# Mutations in a minibinder against an HxlR-type helix-turn-helix protein

The surface covered by the binder combined an arginine-rich helical face, neighbouring strands bearing valines, and a proline-rich loop. It belonged to an HTH hxlR-type domain-containing protein from Pseudomonadota, and the binder was a three-helix protein of 63 residues.

Target sequence: MAATHTGDTGPGAGEDAAYCRQMRLLLDRVGEKWSLLAVLALRGQPRRFNQLRRELSGISPRMLARSLRGLERDGLVSRQVYPTVPPQVDYALTSLGQSLLQPVDALMQWAWAHQPQMDQARSDFDAQQQDADEAPL

Starting binder: FHNLTDVEYDAYTEFIYIANERNAQSFTEEQLEELAEEFAKEFDADAGEGYRLFRKFYRKFYQ

A model of the two together, with the target as the first chain:
Amino acid sequence: MAATHTGDTGPGAGEDAAYCRQMRLLLDRVGEKWSLLAVLALRGQPRRFNQLRRELSGISPRMLARSLRGLERDGLVSRQVYPTVPPQVDYALTSLGQSLLQPVDALMQWAWAHQPQMDQARSDFDAQQQDADEAPL
Amino acid sequence: FHNLTDVEYDAYTEFIYIANERNAQSFTEEQLEELAEEFAKEFDADAGEGYRLFRKFYRKFYQ
Repeated sequence: MAATHTGDTGPGAGEDAAYCRQMRLLLDRVGEKWSLLAVLALRGQPRRFNQLRRELSGISPRMLARSLRGLERDGLVSRQVYPTVPPQVDYALTSLGQSLLQPVDALMQWAWAHQPQMDQARSDFDAQQQDADEAPL
Repeated sequence: FHNLTDVEYDAYTEFIYIANERNAQSFTEEQLEELAEEFAKEFDADAGEGYRLFRKFYRKFYQ
């Protein structure tokens, strides 16, 4: 009967597309490695740019500036300017940014709890690929 | 329009970062120009706009 409801028509298709768009926007903001690590580094206290660079080993100043810009644009991070010479700026989580810590912590707990299972699955996959390579065709 | 907002944010962040890294008590015009050229290369931005922004930030904080 509803064979024409393959997701191209009707309210369900529109809602699915909107859901996927929202998920993609979320991942673009907080799915980037340095953005999430910056949020975690700001837990509990404000930090200066150089303090964040030291905690996020390997991040370039350009990448940190880009991550902080995105986080501030989305209301997850704020900055406080102090009129000293040289000027000083503190970055801190907003209330919205702090609320992000719970889902991030939950994801980390899931990852740690299932690391052995994922490692085993990877090993099994790699073994099957090795067998396939040895017997091509 | 939105690109100018991103450039201003990045230039502000870069200015503060460099000022703190060097513990700079002042910048000469030549130093601001040099910073703007480096900023333009790193951020794929217009060097003239970078220089204008850096002078603006210098006056704001070092006046």

The binder's first helix ran from target R69 and R73, past F49, to the loop around P87. Its second helix met target R62, and its C-terminal end lay against the same loop. Each mutant was made from the running best, initially the starting binder, and compared with it; mutated positions always belong to the binder. All structures were predicted, and each outcome was inferred from a model's assessment of the interface, with nothing measured.

1. I16Y with N23V made the modelled interaction far weaker. Binder I16 had rested against target P87 and V89, while N23 only grazed target P86. The mutant could not be placed reliably. Tyrosine may have been too large for that spot, although either mutation could have been responsible.

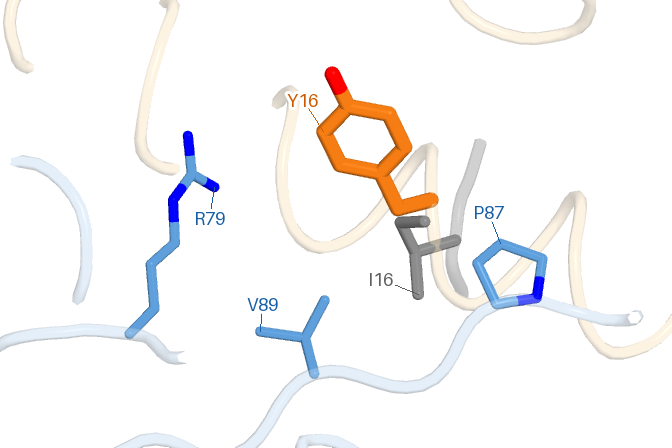
I16Y laid onto the earlier design's pose near target R79, P87 and V89, with the old side chain gray, the new one orange and target residues blue. Dashes in these pictures mark polar contacts in a single prediction; some don't hold up in repeat predictions, and the text doesn't count them.

2. Y12W with Q25M ranked worse. Binder Y12 had lain across target R79 and V81, and Q25 had brushed target V85 and P86. Tryptophan's larger ring system might fit less well there, but the pose was too uncertain to tell.

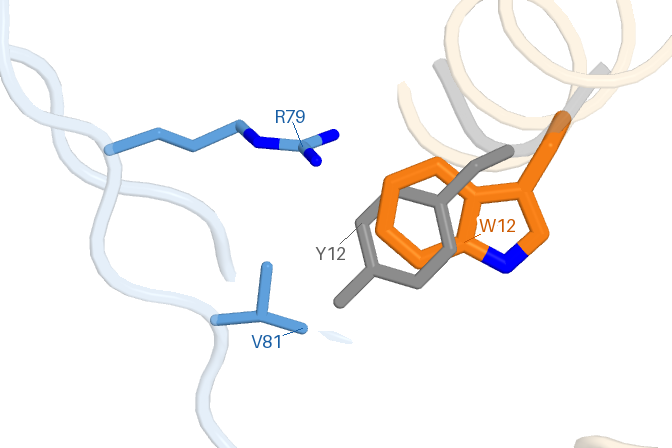
Y12W beside target R79 and V81.

3. I16T with N23D was predicted to boost binding, and the pair entered the running best. Binder T16 kept isoleucine's contacts with target P87 and V89, as a smaller side chain of similar branching could. D23, like the asparagine, only skimmed target P86. These unchanged contacts did not explain the gain.

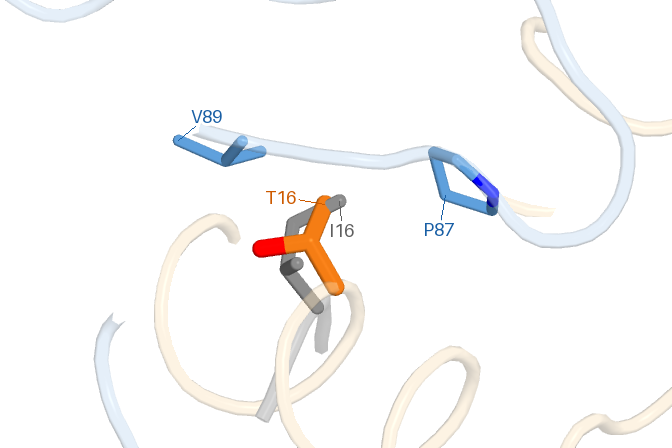
I16T beside target P87 and V89.

4. With Y9F, A19P and E42L, predicted affinity fell sharply. Binder Y9 had hydrogen-bonded to target E72 and the backbone of L68, and E42 to the backbone of target R62. Neither replacement side chain can form such bonds, and proline could also have distorted the first helix. No dependable pose emerged.

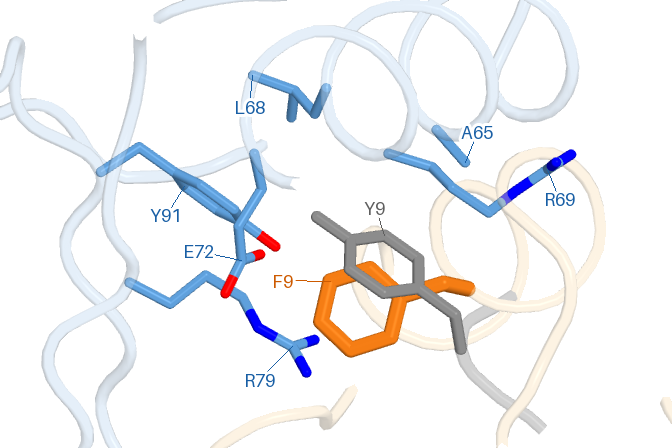
Y9F laid onto the earlier design's pose near target L68, R69, E72 and R79.

5. Y17F with D44V was far less likely to bind, by the model. Binder Y17 had pressed against target F49 and N50, whereas D44 was peripheral, near target R62. The loss of a hydroxyl or of an acid near arginine could have mattered, but the unresolved pose favored neither explanation.

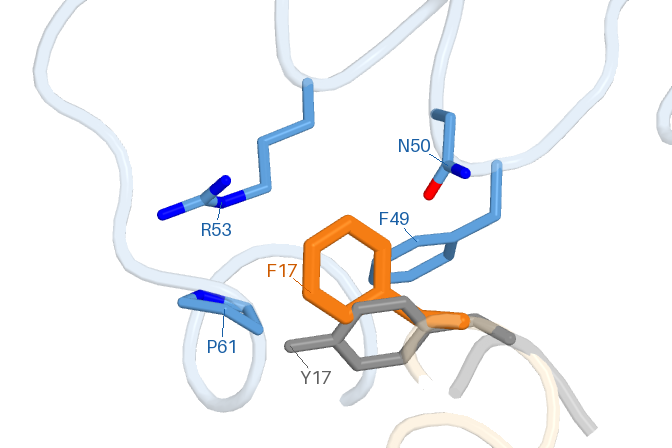
Y17F among target F49, N50, R53 and P61.

6. D6L, Y9R and D10K together ranked far worse. Binder D6 had formed salt bridges with target R69 and R73, and D10 with R69. Removing these acids and adding positive charges beside the arginines probably turned attraction into repulsion, and the model found no convincing placement.

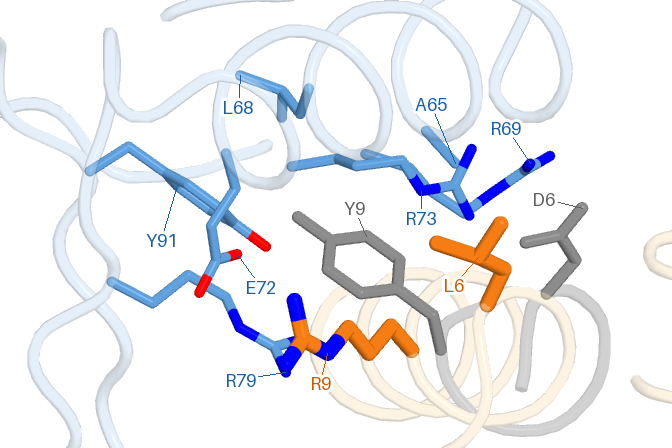
Y9R and D6L laid onto the earlier design's pose near target R69, E72, R73 and R79.

7. E14Q, E42D and F61L greatly weakened the modelled interaction and left the pose uncertain. Binder E14 had been at the fringe of target P61, E42 had reached target P61 and R62, and F61 had covered target V81 and P87. A shorter acid might have fallen short of the R62 backbone, though its effect was not isolated.

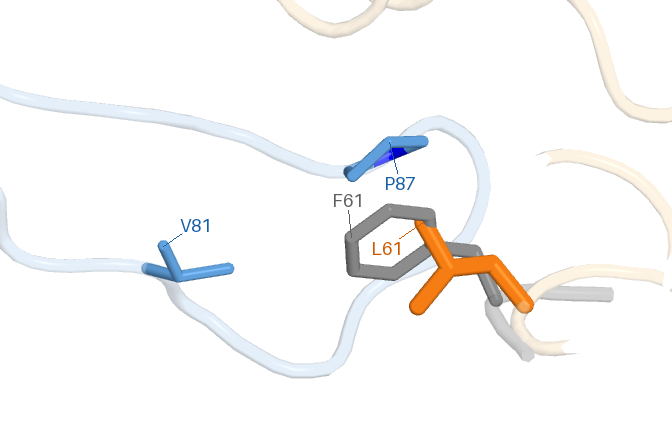
F61L beside target V81 and P87.

8. For Y9H with Y62L, predicted affinity dropped steeply. Binder Y9 had nestled among target L68, R69, E72 and R79, and Y62 had lain along target V85, P86 and P87. Histidine has less reach than tyrosine, and leucine lacks a flat face to set against prolines. Either could explain why the model no longer settled on a pose.

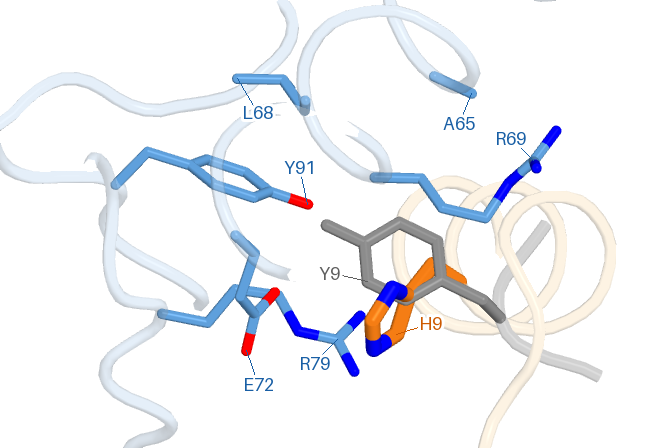
Y9H laid onto the earlier design's pose near target L68, R69, E72 and R79.

9. D6L with A24Q was predicted to diminish binding greatly. No reliable complex was obtained. Since binder A24 had made only glancing contact with target V85 and P86, the loss of D6's salt bridges to target R69 and R73 was the more plausible cause, though unproven.

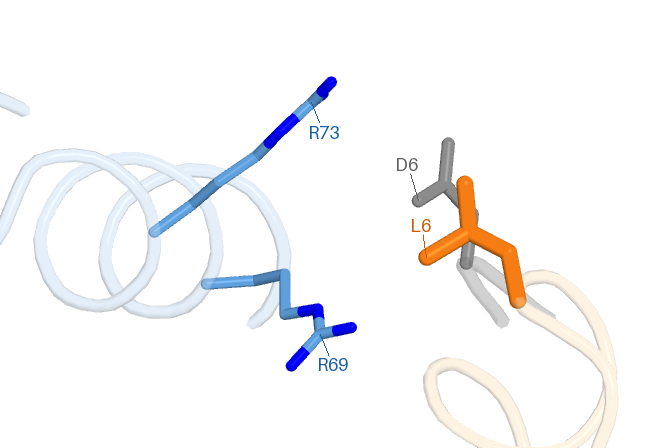
D6L beside target R69 and R73.

10. E21Y alone ranked far worse. Binder E21 had hydrogen-bonded to target N50. The mutant had no trustworthy pose, so the cause was unclear; a bulky, rigid ring may have been hard to accommodate at this end of the first helix.

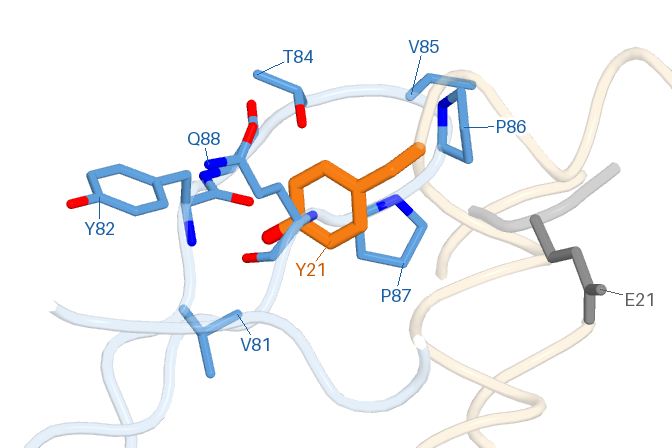
E21Y laid onto the earlier design's pose, with target residues V81 to Q88 drawn.

11. Y9K, D23V and Y62K made binding much less likely, by the model, and the binder's position became uncertain. Flexible lysines replaced rings that had rested on target R69 and R79 at one end and on the proline-rich loop at the other. The binder also lost the acid near target P86, so the cost could not be apportioned.

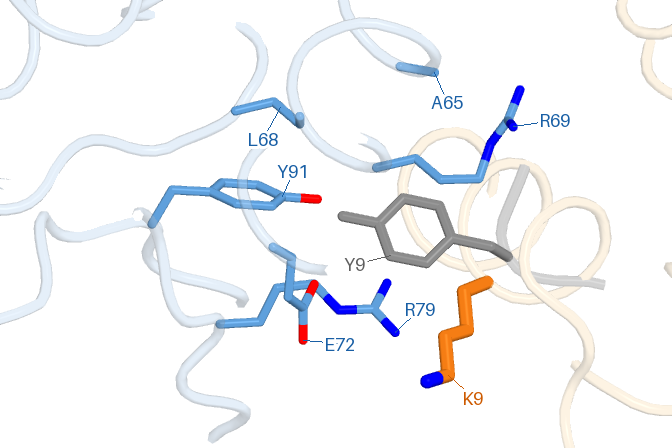
Y9K laid onto the earlier design's pose near target L68, R69, E72 and R79.

12. With Y12A, E21K and E42D, the modelled interaction became far weaker. Alanine removed the ring covering target R79 and V81, lysine reversed the charge beside target N50, and aspartate shortened the reach toward target R62. Any of these might have accounted for the poorly defined complex.

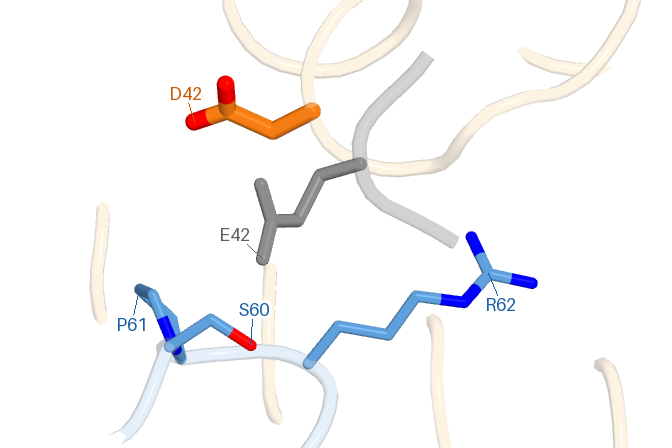
E42D beside target S60, P61 and R62.

13. D23V alone caused a large fall in predicted affinity. The pose became unreliable even though binder D23 had scarcely met target P86, so contacts did not explain the result. Aspartate and asparagine can adopt loop conformations that valine disfavors, which suggests a role in shaping the binder. Valine here may also have contributed in mutants 1 and 11.

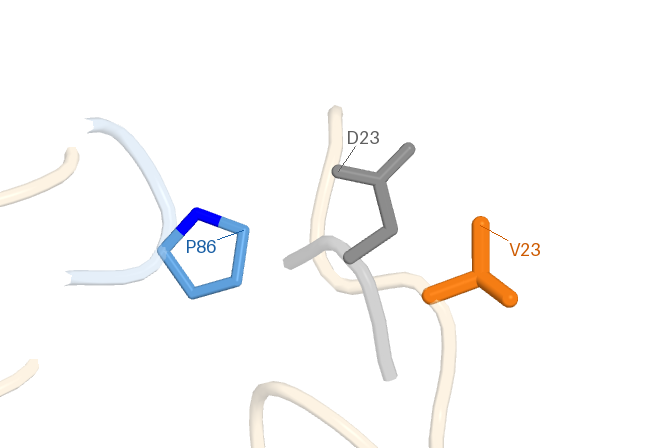
D23V beside target P86.

14. T16V with Q25P ranked far worse, without a credible pose. Valine is close to threonine in shape, and isoleucine had also made the contacts with target P87 and V89. Proline stiffening the binder's loop near target V85 and P86 was therefore a reasonable suspect, though it was not tested alone.

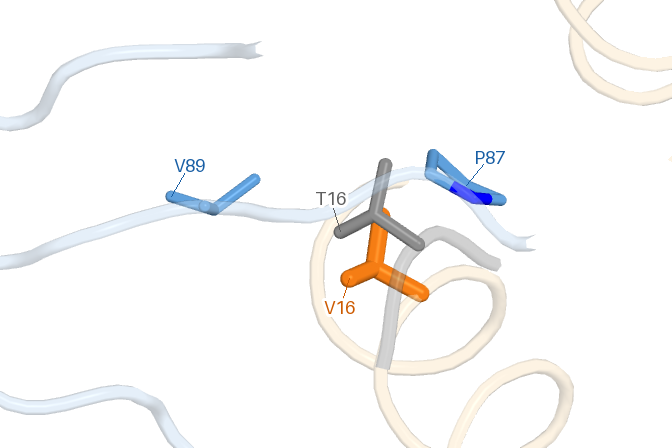
T16V beside target P87 and V89.

15. E14F strengthened the modelled interaction and was carried into the running best. Binder E14 had grazed target P61, but F14 made no consistent target contact, and binder E42 lost its contacts with target R62. The contacts thus did not account for the gain, which may have arisen within the binder.

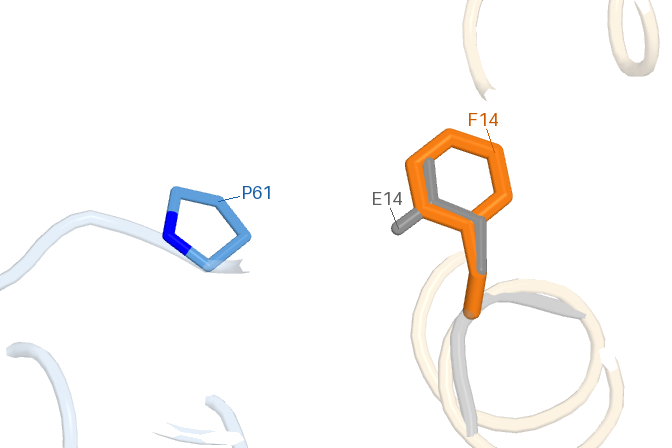
E14F near target P61.

16. With E21L, A24S and F61L, predicted affinity rose, and this mutant became the running best. Binder L21 stayed marginal to target N50, as E21 by then was, and S24 to target V85 and P86. L61 kept target P87 but gave up V81. Elsewhere, binder T13, Y17 and N20 gained contact with target A65, R53 and Q88, respectively, while T16 lost P87. The first helix may have reseated slightly, but no single mutation could be credited.

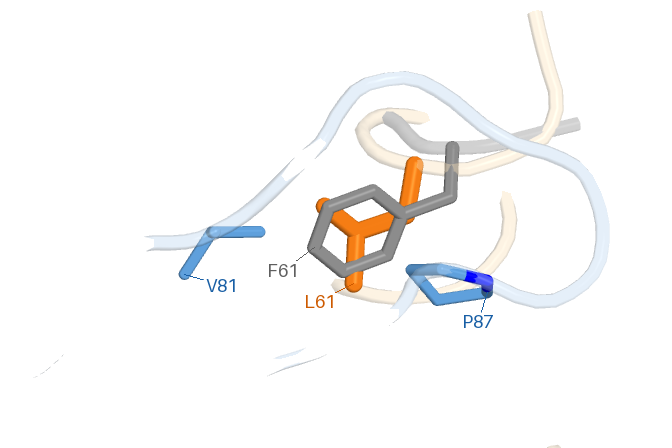
F61L beside target V81 and P87.

17. A19N, D23I and E42Q left the design far less likely to bind, by the model, with no secure placement. Binder A19 and D23 had been marginal to target P86, and E42 had regained its hydrogen bond to the target R62 backbone. Isoleucine is branched and nonpolar like valine, so it may have imposed the same penalty at position 23.

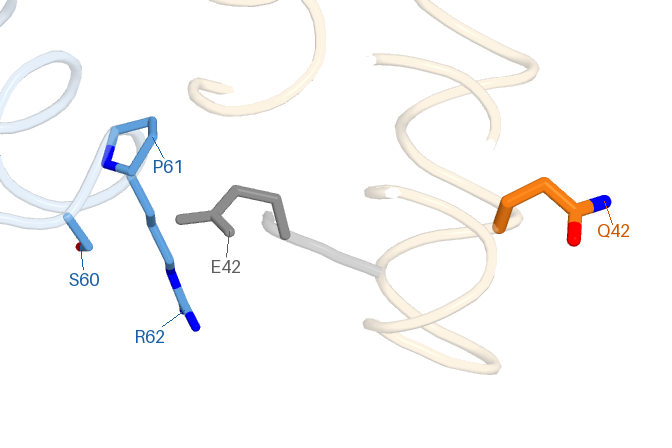
E42Q laid onto the earlier design's pose near target S60, P61 and R62.

18. Y17M alone was predicted to diminish binding sharply. Binder Y17 had sat among target F49, N50, R53 and P61, hydrogen-bonding to R53. Methionine offers neither the ring nor the hydroxyl, and the model could no longer locate the binder with confidence. Together with the Y17F mutant, this suggested a site suited to tyrosine.

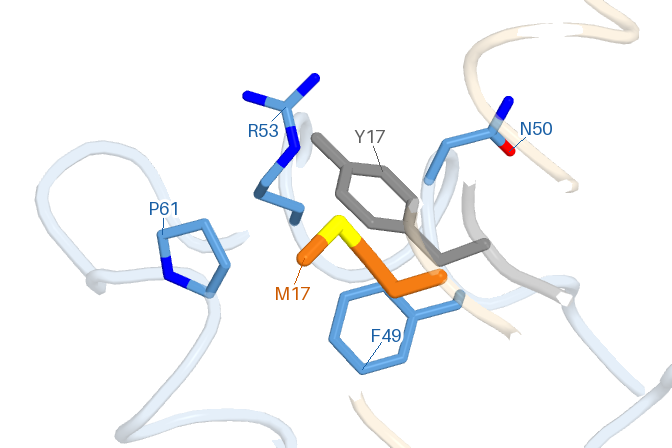
Y17M among target F49, N50, R53 and P61.

19. A19K with F43W ranked far worse and gave no well-defined complex. Binder F43 had fitted against target P61, R62 and A65, where tryptophan may have been too large. Lysine added positive charge near target P86, and the two effects could not be separated.

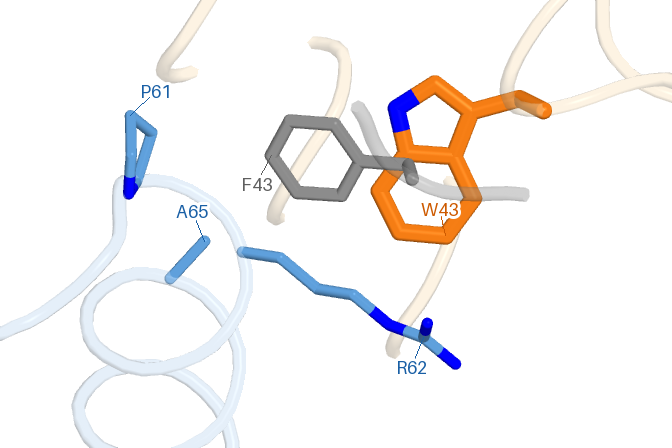
F43W laid onto the earlier design's pose near target P61, R62 and A65.

The best design overall was mutant 16, carrying E14F, I16T, E21L, N23D, A24S and F61L. It ranked far better than the start and had a confidently predicted interface.

Final binder: FHNLTDVEYDAYTFFTYIANLRDSQSFTEEQLEELAEEFAKEFDADAGEGYRLFRKFYRKLYQ

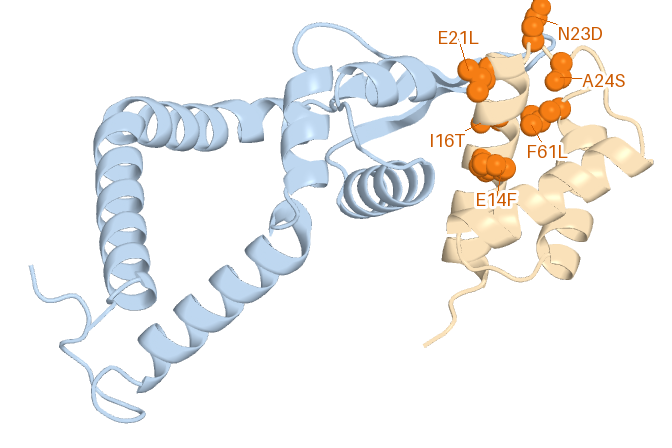
The final complex, with the target pale blue, the binder pale orange and side chains that differ from the start as orange spheres.

For this target, the predictions favored a first helix offering acids at binder positions 6 and 10 to target R69 and R73. They favored tyrosines at 9, bonding to target E72, at 12, over target R79 and V81, and at 17, between target F49 and R53. Binder T13 also met target F49, A65 and R79, while E42 and F43 held target P61 and R62. The target's V85 to V89 stretch was covered by a compact residue at binder position 16, N20 bonding to the P87 backbone, L61 and the ring of Y62. Several of these preferences rested on combined mutations or modelled contacts alone.

The clearest things to avoid, by the model, were methionine at binder position 17, tyrosine at 21 and valine at 23. Less directly, the predictions disfavored positive charge facing the target's arginines, larger rings at 12 and 43, and prolines at 19 and 25. They also favored phenylalanine at 14 and aspartate at 23, despite little or no target contact at either position.